Interviewer: The target is a sulfurtransferase TusA family protein from Haemophilus.

Target sequence: MQTYSLDLTGYRCPMPLLIAKQTFINCSKPSQFCLLLNIESYIDIKQLCKNLAIDILDESQNNQQIRMLLKVNR

Starting nanobody, numbered sequentially along the chain: QVQLVETGGGLVQPGGSLKLSCAASGSISSLFFVGWYRQAPGKQRELVATMFNNGMTYSEDSVKGRFTISRDNAKNTVYLQMNSLKPEDTAVYYCNAALLVNLSPLYWGQGTQVTVSS

Modelled complex:
């Protein structure tokens, strides 16, 4: 299973959400993503995961940044 | 490597139109996204519009209905059609592109000035 790193910390709202959404809907096989995001994007990304039925395997916070490990099944 | 060069800026009166071009030195059909940002004096660069490789587009609310992003893969060019221009649209406009879904590398042009003034 391939794991991809996706650093979204250089983007302002709404680009983190748009990039994440487009990345996940274009994913054609089971994959894991390690996302790094600014804390202001966390709620949007978490809601996106719920909407797309993406499993959140792990998440941690360091100061104002959040790291999420996601399993995208499709 | 991709190089992006913006053209089409200039001085225009309020209510006027401009069409910006972003010429790429590589094929834009393989880009994950391409888009336009702008930076007014003393402000931070802000998103204007973006287009993803599947044709999905997004525009900032302040330009929605007035600005349209498009591309011509045969000419390796992305466009921003700007209608009903306002003084608030005055800025340096930059095109920006990501080649791969992992966003590395990220490319920026050097910008083109748009001035909306009576």
């Amino acid at each position: 299973m391939q794991t991809y790193s996706l650093d979204l910390t250089g983007y302002r709202c709404p680009m983190p959400l748009l990039i994440a959404k487009q990345t996940f809907i274009n994913c054609s096989k089971p994959s894991q993503f390690c996302l790094l995001l600014n804390i202001e994007s966390y709620i949007d990304i978490k809601q996106l995961c719920k909407n797309l039925a993406i499993d959140i395997l792990d998440e941690s916070q360091n100061n104002q940044q959040i790291r999420m490990l996601l399993k995208v099944n499709r | 490597q991709v190089q992006l060069v913006e053209t089409g800026g200039g001085l225009v009166q309020p209510g006027g139109s401009l069409k910006l071009s972003c010429a790429a030195s590589g094929s834009i059909s393989s880009l994950f996204f391409v888009g336009w940002y702008r930076q007014a004096p003393g402000k931070q660069r802000e998103l204007v519009a973006t287009m993803f490789n599947n044709g999905m587009t997004y525009s900032e609310d302040s330009v929605k209905g007035r600005f349209t992003i498009s591309r011509d893969n045969a000419k390796n060019t992305v466009y921003l059609q700007m209608n009903s221009l306002k003084p608030e649209d005055t800025a340096v406009y930059y095109c920006n592109a990501a080649l791969l879904v992992n966003l590395s590398p990220l490319y920026w042009g050097q910008g083109t000035q748009v001035t909306v003034s009576s």

Designer: All structures and binding effects here are model predictions, not experimental findings.

Interviewer: What does Phe52Thr do in the binder's CDR2?

Designer: Predicted affinity falls, and the starting sequence stays as the working design. Phe52 packs against Leu18, Ile19 and Gln22 on a target helix. The mutant cannot be placed reliably, but threonine is probably too short to cover that surface.

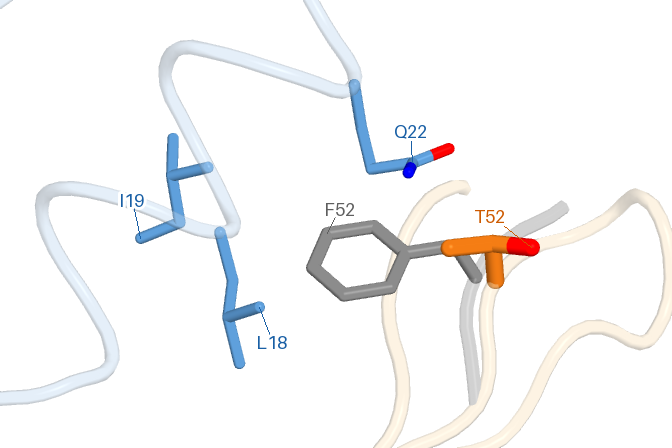
Phe52Thr laid onto the earlier pose by target Leu18, Ile19 and Gln22, with the old side chain gray, the new one orange and target residues blue. Here and below, any dashes link polar atoms that lie close in one sampled model; the description keeps to bonds found in a majority of the models.

Interviewer: And Phe33Leu, in CDR1?

Designer: The modelled interaction gets weaker. Phe33 lies against the target's Tyr11, Met15 and Ile19, a largely hydrophobic group. Leucine keeps the greasy character but lacks the flat ring, which may matter here. Its own contacts are uncertain.

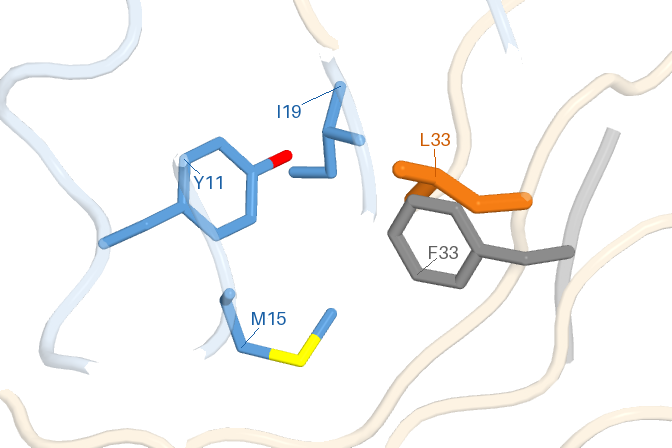
Phe33Leu near target Tyr11, Met15 and Ile19.

Interviewer: How does Tyr58Thr fare?

Designer: It is inferior by the score, with no dependable pose. Tyr58, in CDR2, rests on the target's Pro14 and Leu18. Aromatic rings often pack well against proline, and threonine offers much less surface.

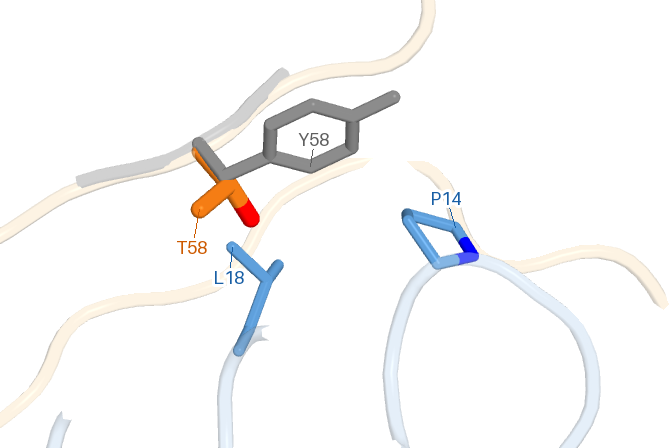
Tyr58Thr overlaid on the earlier pose, with target Pro14 and Leu18.

Interviewer: What about Phe33Trp together with Leu106Met?

Designer: Predicted affinity drops, and the binding arrangement is unclear. Tryptophan could crowd the space Phe33 occupies against target Tyr11, Met15 and Ile19. Leu106, in CDR3, only grazes Tyr11. Since both change at once, neither edit can take the blame alone.

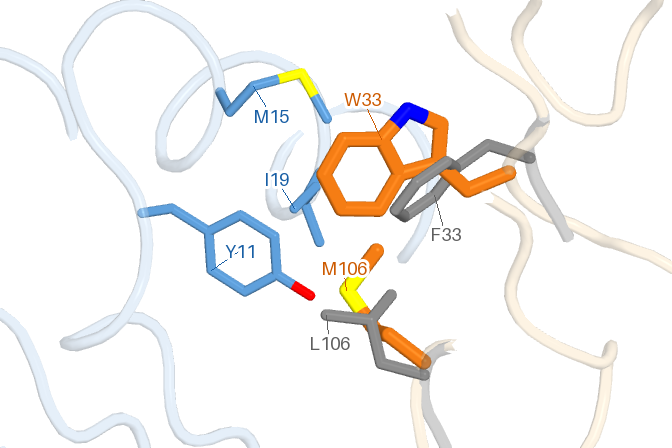
Phe33Trp and Leu106Met overlaid on the earlier pose, with target Tyr11, Met15 and Ile19.

Interviewer: Suppose the edit is Phe52Leu.

Designer: That weakens the modelled interaction. Leucine is more hydrophobic than threonine, yet it too yields no trustworthy pose. I infer that covering the target's Leu18, Ile19 and Gln22 depends on shape as well as greasiness.

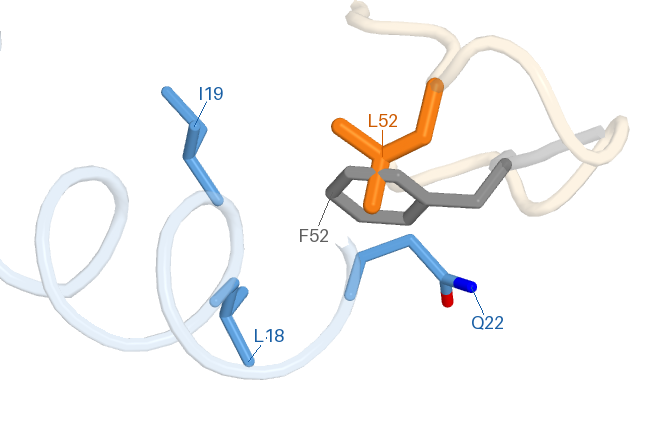
Phe52Leu beside target Leu18, Ile19 and Gln22.

Interviewer: What happens with Tyr58Arg and Leu103Ile?

Designer: The mutant is inferior by the score, and its placement is unresolved. Arginine brings a charge to where Tyr58 meets the target's nonpolar Pro14 and Leu18. Leu103, in CDR3, packs against target Leu6, Tyr11 and Ile19, and isoleucine branches nearer the backbone, altering the shape. Either edit could be responsible.

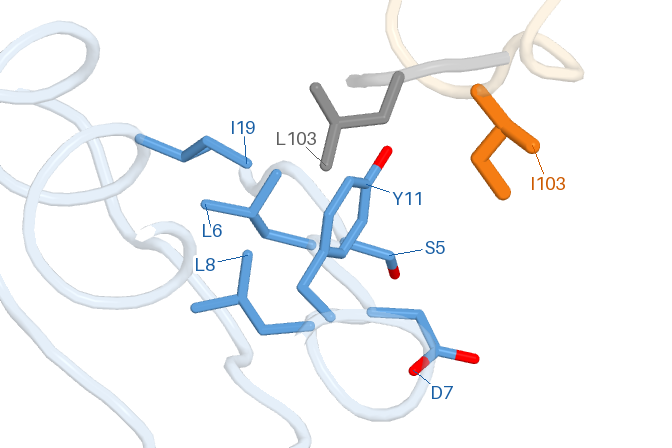
Leu103Ile overlaid on the earlier pose, with target residues including Leu6, Tyr11 and Ile19.

Interviewer: And Phe52His?

Designer: Predicted affinity falls, with no clear picture of the complex. Histidine is a ring, but smaller and more polar than phenylalanine, so it plausibly makes a poorer partner for the target's Leu18 and Ile19.

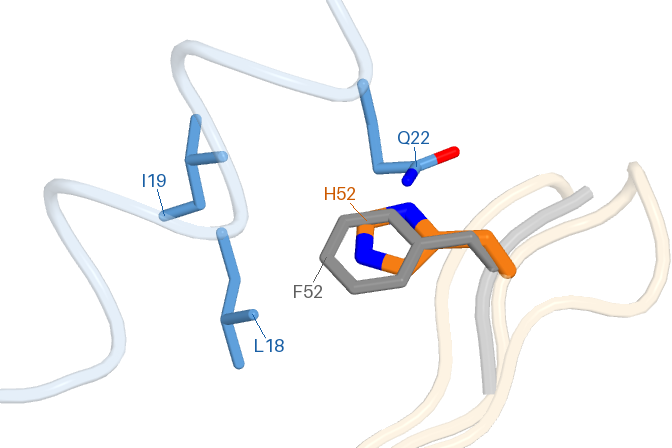
Phe52His overlaid on the earlier pose, with target Leu18, Ile19 and Gln22.

Interviewer: What does Phe33Pro do?

Designer: The modelled interaction gets weaker. Proline removes the ring that meets target Tyr11, Met15 and Ile19, and it restricts the backbone too. Without a reliable pose, I cannot separate lost packing from a disturbed loop.

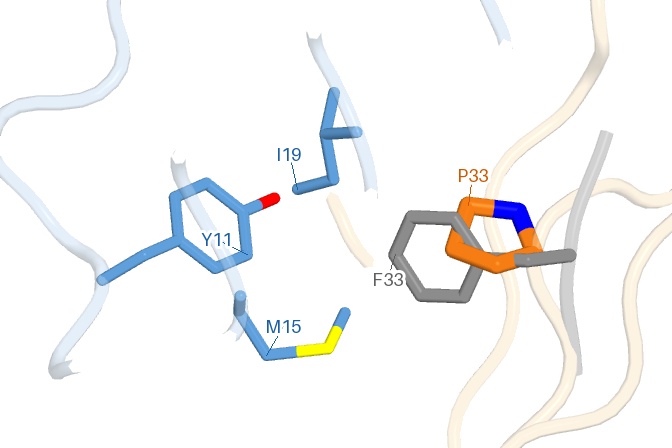
Phe33Pro overlaid on the earlier pose, with target Tyr11, Met15 and Ile19.

Interviewer: How about Phe32Leu with Tyr58Glu?

Designer: By the score it is inferior, so the working design is still the starting one. Phe32, in CDR1, lies against the target's Gln22 and Thr23, and leucine is smaller. Glutamate puts a negative charge where Tyr58 covers target Pro14 and Leu18, which looks unfavorable. But the pose is uncertain and neither edit is isolated.

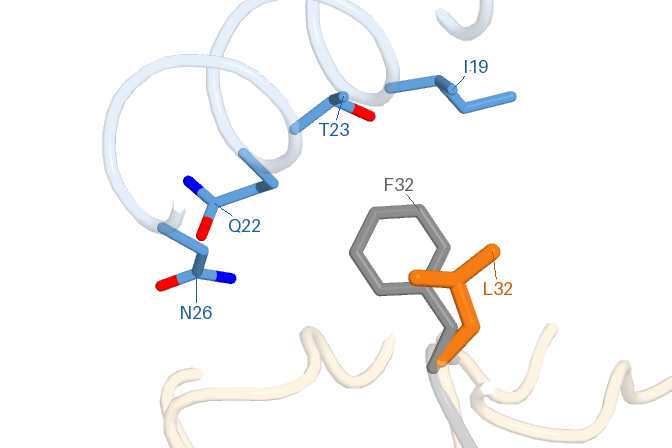
Phe32Leu overlaid on the earlier pose, with target Ile19, Gln22, Thr23 and Asn26.

Interviewer: What comes of Leu100Pro, in CDR3?

Designer: Predicted affinity rises, and Pro100 joins the working design. Neither leucine nor proline keeps steady contact with the target here, so contacts do not explain the gain. Proline might steady the loop in a useful shape, though that is conjecture.

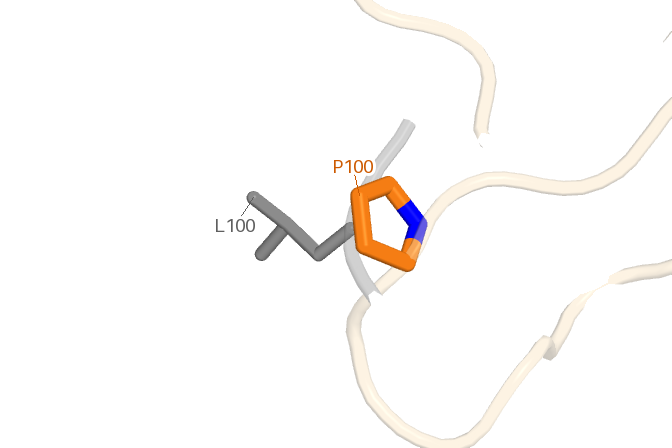
Leu100Pro, with no target residue close enough to be drawn.

Interviewer: With that in place, what about Leu103Phe?

Designer: The modelled interaction weakens. In the working design, Leu103 packs against target Leu6, Tyr11 and Ile19, and also makes a backbone hydrogen bond to Tyr11. The mutant has no convincing pose; perhaps a rigid ring fits this space less well than leucine.

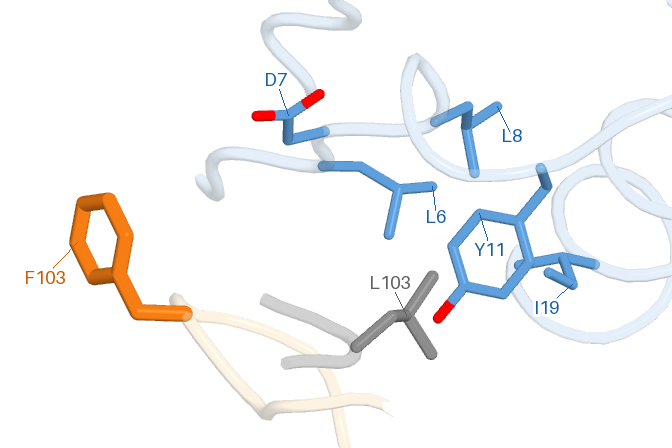
Leu103Phe overlaid on the earlier pose, with target residues including Leu6, Tyr11 and Ile19.

Interviewer: And Phe52Trp paired with Asn54Lys?

Designer: Predicted affinity falls sharply. Tryptophan enlarges the ring facing target Leu18, Ile19 and Gln22, while lysine replaces the CDR2 asparagine that hydrogen-bonds to Gln22. Crowding, loss of that bond or both could contribute, but the new contacts cannot be established.

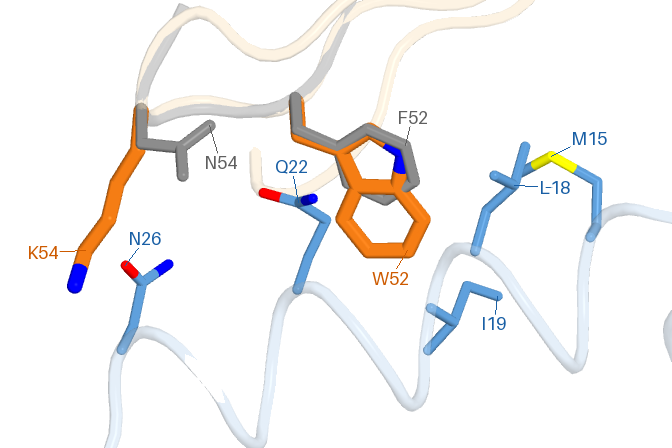
Phe52Trp and Asn54Lys overlaid on the earlier pose, with target Met15, Leu18, Ile19, Gln22 and Asn26.

Interviewer: What do Thr50Ile and Asn102Leu do together?

Designer: The mutant is far inferior by the score, and is not placed with confidence. Thr50, in CDR2, packs against the target's Met15, while Asn102, in CDR3, just brushes Ser5 and Asp7 on a target strand. Both edits trade polar groups for hydrocarbon. Isoleucine may be too bulky, or leucine ill suited to polar neighbors.

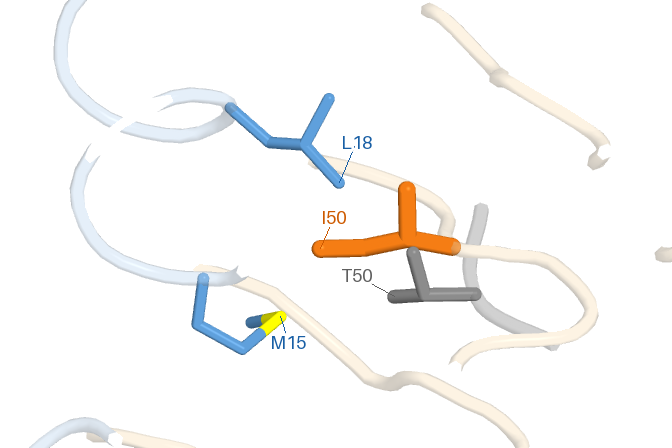
Thr50Ile near target Met15 and Leu18.

Interviewer: How does Leu103Ser fare?

Designer: The modelled interaction gets much weaker, and no firm pose emerges. Small, polar serine is unlikely to replace leucine's packing against target Leu6, Tyr11 and Ile19. Taken with the phenylalanine result, this suggests a space suited to a medium-sized aliphatic side chain.

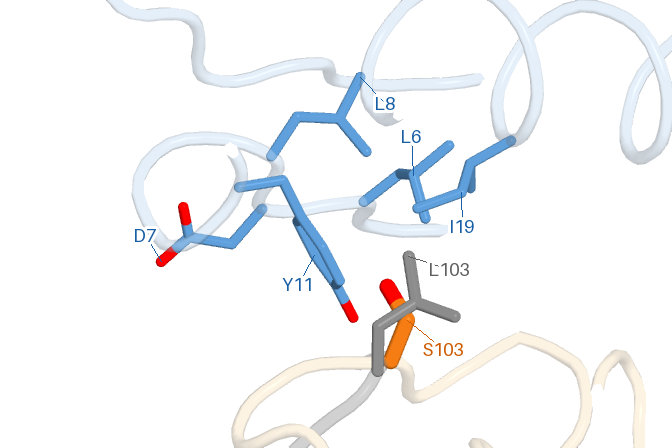
Leu103Ser among target Leu6, Asp7, Leu8, Tyr11 and Ile19.

Interviewer: What about Tyr58Phe?

Designer: Predicted affinity falls. The ring that rests on target Pro14 and Leu18 is retained, and only the hydroxyl goes, so an aromatic ring alone seems insufficient. Tyr58 shows no hydrogen bond to the target and the mutant's pose is doubtful, which leaves the loss unexplained.

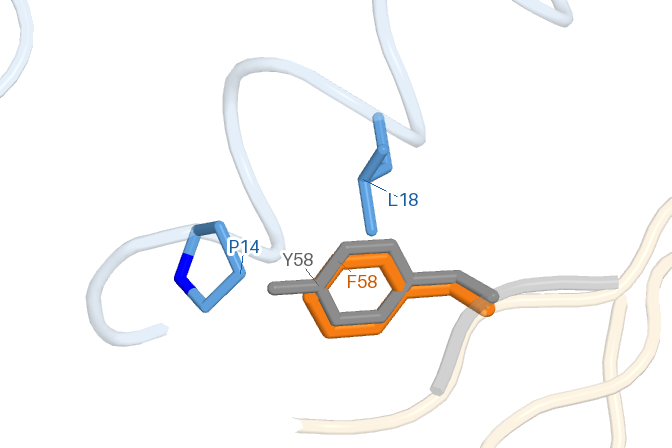
Tyr58Phe beside target Pro14 and Leu18.

Interviewer: And Thr50Ser?

Designer: It is far inferior by the score, with an unsettled pose. Serine keeps the hydroxyl but lacks threonine's methyl group, which may supply packing against target Met15 or support the binder's own structure. With the paired isoleucine mutant also losing, threonine may be a close fit here.

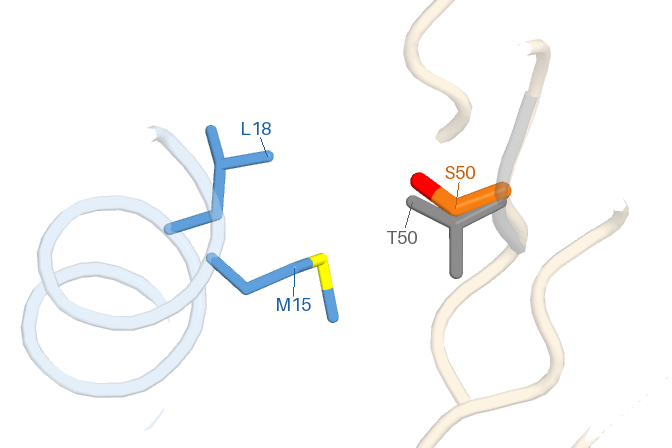
Thr50Ser overlaid on the earlier pose, with target Met15 and Leu18.

Interviewer: What is the effect of Phe32Arg?

Designer: Predicted affinity drops steeply. In the working design, Phe32 packs against target Ile19 and Gln22. Arginine's position is uncertain, but a long, charged side chain may be hard to accommodate beside the hydrophobic Ile19.

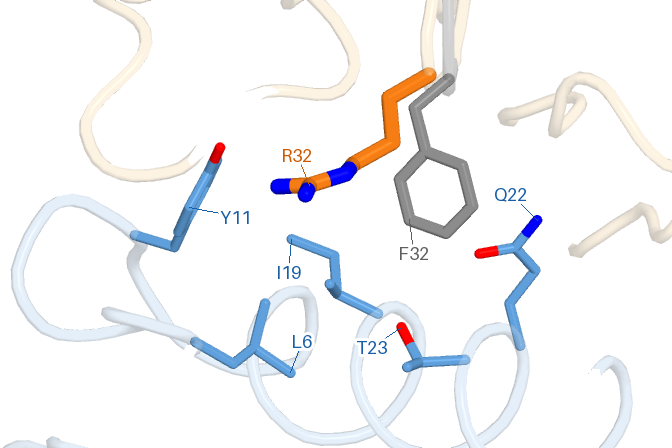
Phe32Arg with target Leu6, Tyr11, Ile19, Gln22 and Thr23.

Interviewer: And Leu106Gln?

Designer: The modelled interaction gets much stronger, and Gln106 joins Pro100 in the working design. Leu106 packs against Tyr11 in a target loop. Glutamine keeps that packing and adds a hydrogen bond to the backbone of the neighboring Gly10. That bond is the likely source of the gain, since neither leucine nor the methionine tried earlier has a side chain that can donate one.

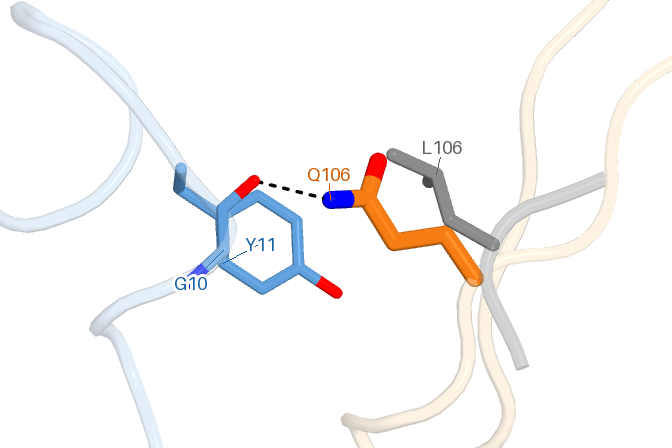
Leu106Gln beside target Gly10 and Tyr11.

Interviewer: What happens with Phe32Ile and Met56Phe?

Designer: Predicted affinity rises, and both edits are carried forward. At this stage Phe32 packs against target Ile19, Gln22 and Thr23, whereas isoleucine only skims Ile19 and Thr23. In CDR2, Met56 rests on target Gln22, and phenylalanine keeps that contact while reaching Leu18 as well. Wider coverage of the helix could explain the gain, but neither edit is tested alone.

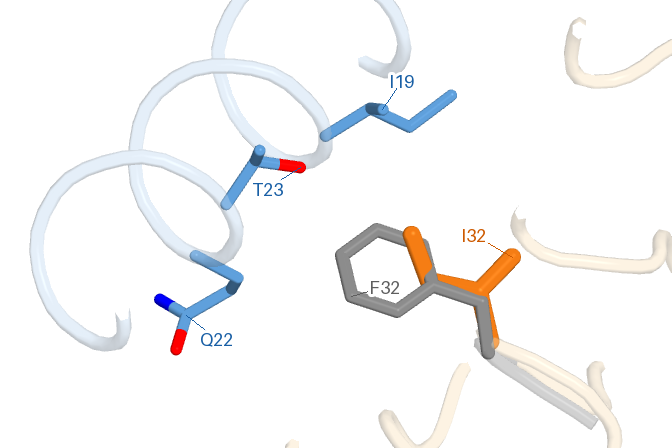
Phe32Ile near target Ile19, Gln22 and Thr23.

Interviewer: Which design comes out best overall?

Designer: The one carrying Phe32Ile, Met56Phe, Leu100Pro and Leu106Gln. It is far superior to the start by the score, although its predicted interface is only moderately confident.

Final sequence: QVQLVETGGGLVQPGGSLKLSCAASGSISSLIFVGWYRQAPGKQRELVATMFNNGFTYSEDSVKGRFTISRDNAKNTVYLQMNSLKPEDTAVYYCNAALPVNLSPQYWGQGTQVTVSS

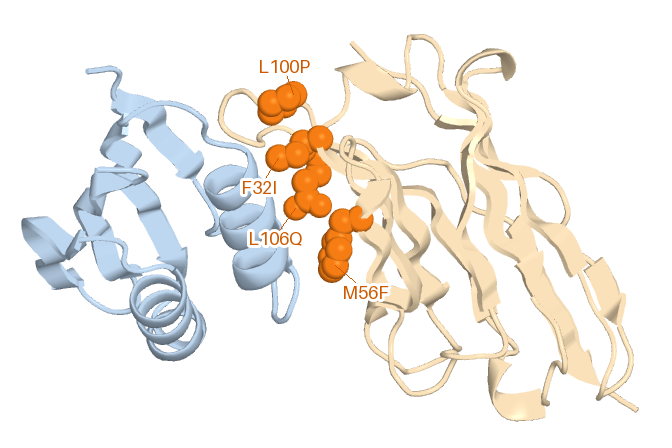
The final complex, with the target pale blue, the binder pale orange and side chains that differ from the start as orange spheres.

Interviewer: So what does this target want from a binder?

Designer: The predictions favor aromatic cover for the target's helical face around Met15, Leu18, Ile19 and Gln22, extending to Tyr11 and Pro14. On the binder, that means phenylalanine at 33 and 52 and tyrosine at 58, with Phe56 adding coverage and framework Leu47 lying against target Pro14 and Met15. Position 103 favors leucine, set against target Leu6, Tyr11 and Ile19.

Polar side chains appear useful where they have partners. The binder's Gln106 hydrogen-bonds to the target's Gly10 backbone, and its Asn54 to the target's Gln22 and Asn26 in the final model. The predictions also favor proline at binder position 100 and keeping threonine at 50, though neither is a main contact in that model. Position 32 accepts isoleucine, at least alongside Phe56.

They argue against shrinking the side chains at binder positions 33, 52, 58 and 103, against arginine at 32, and against assuming that a bigger ring or a close chemical relative will serve. Even Tyr58Phe and Thr50Ser lower predicted affinity.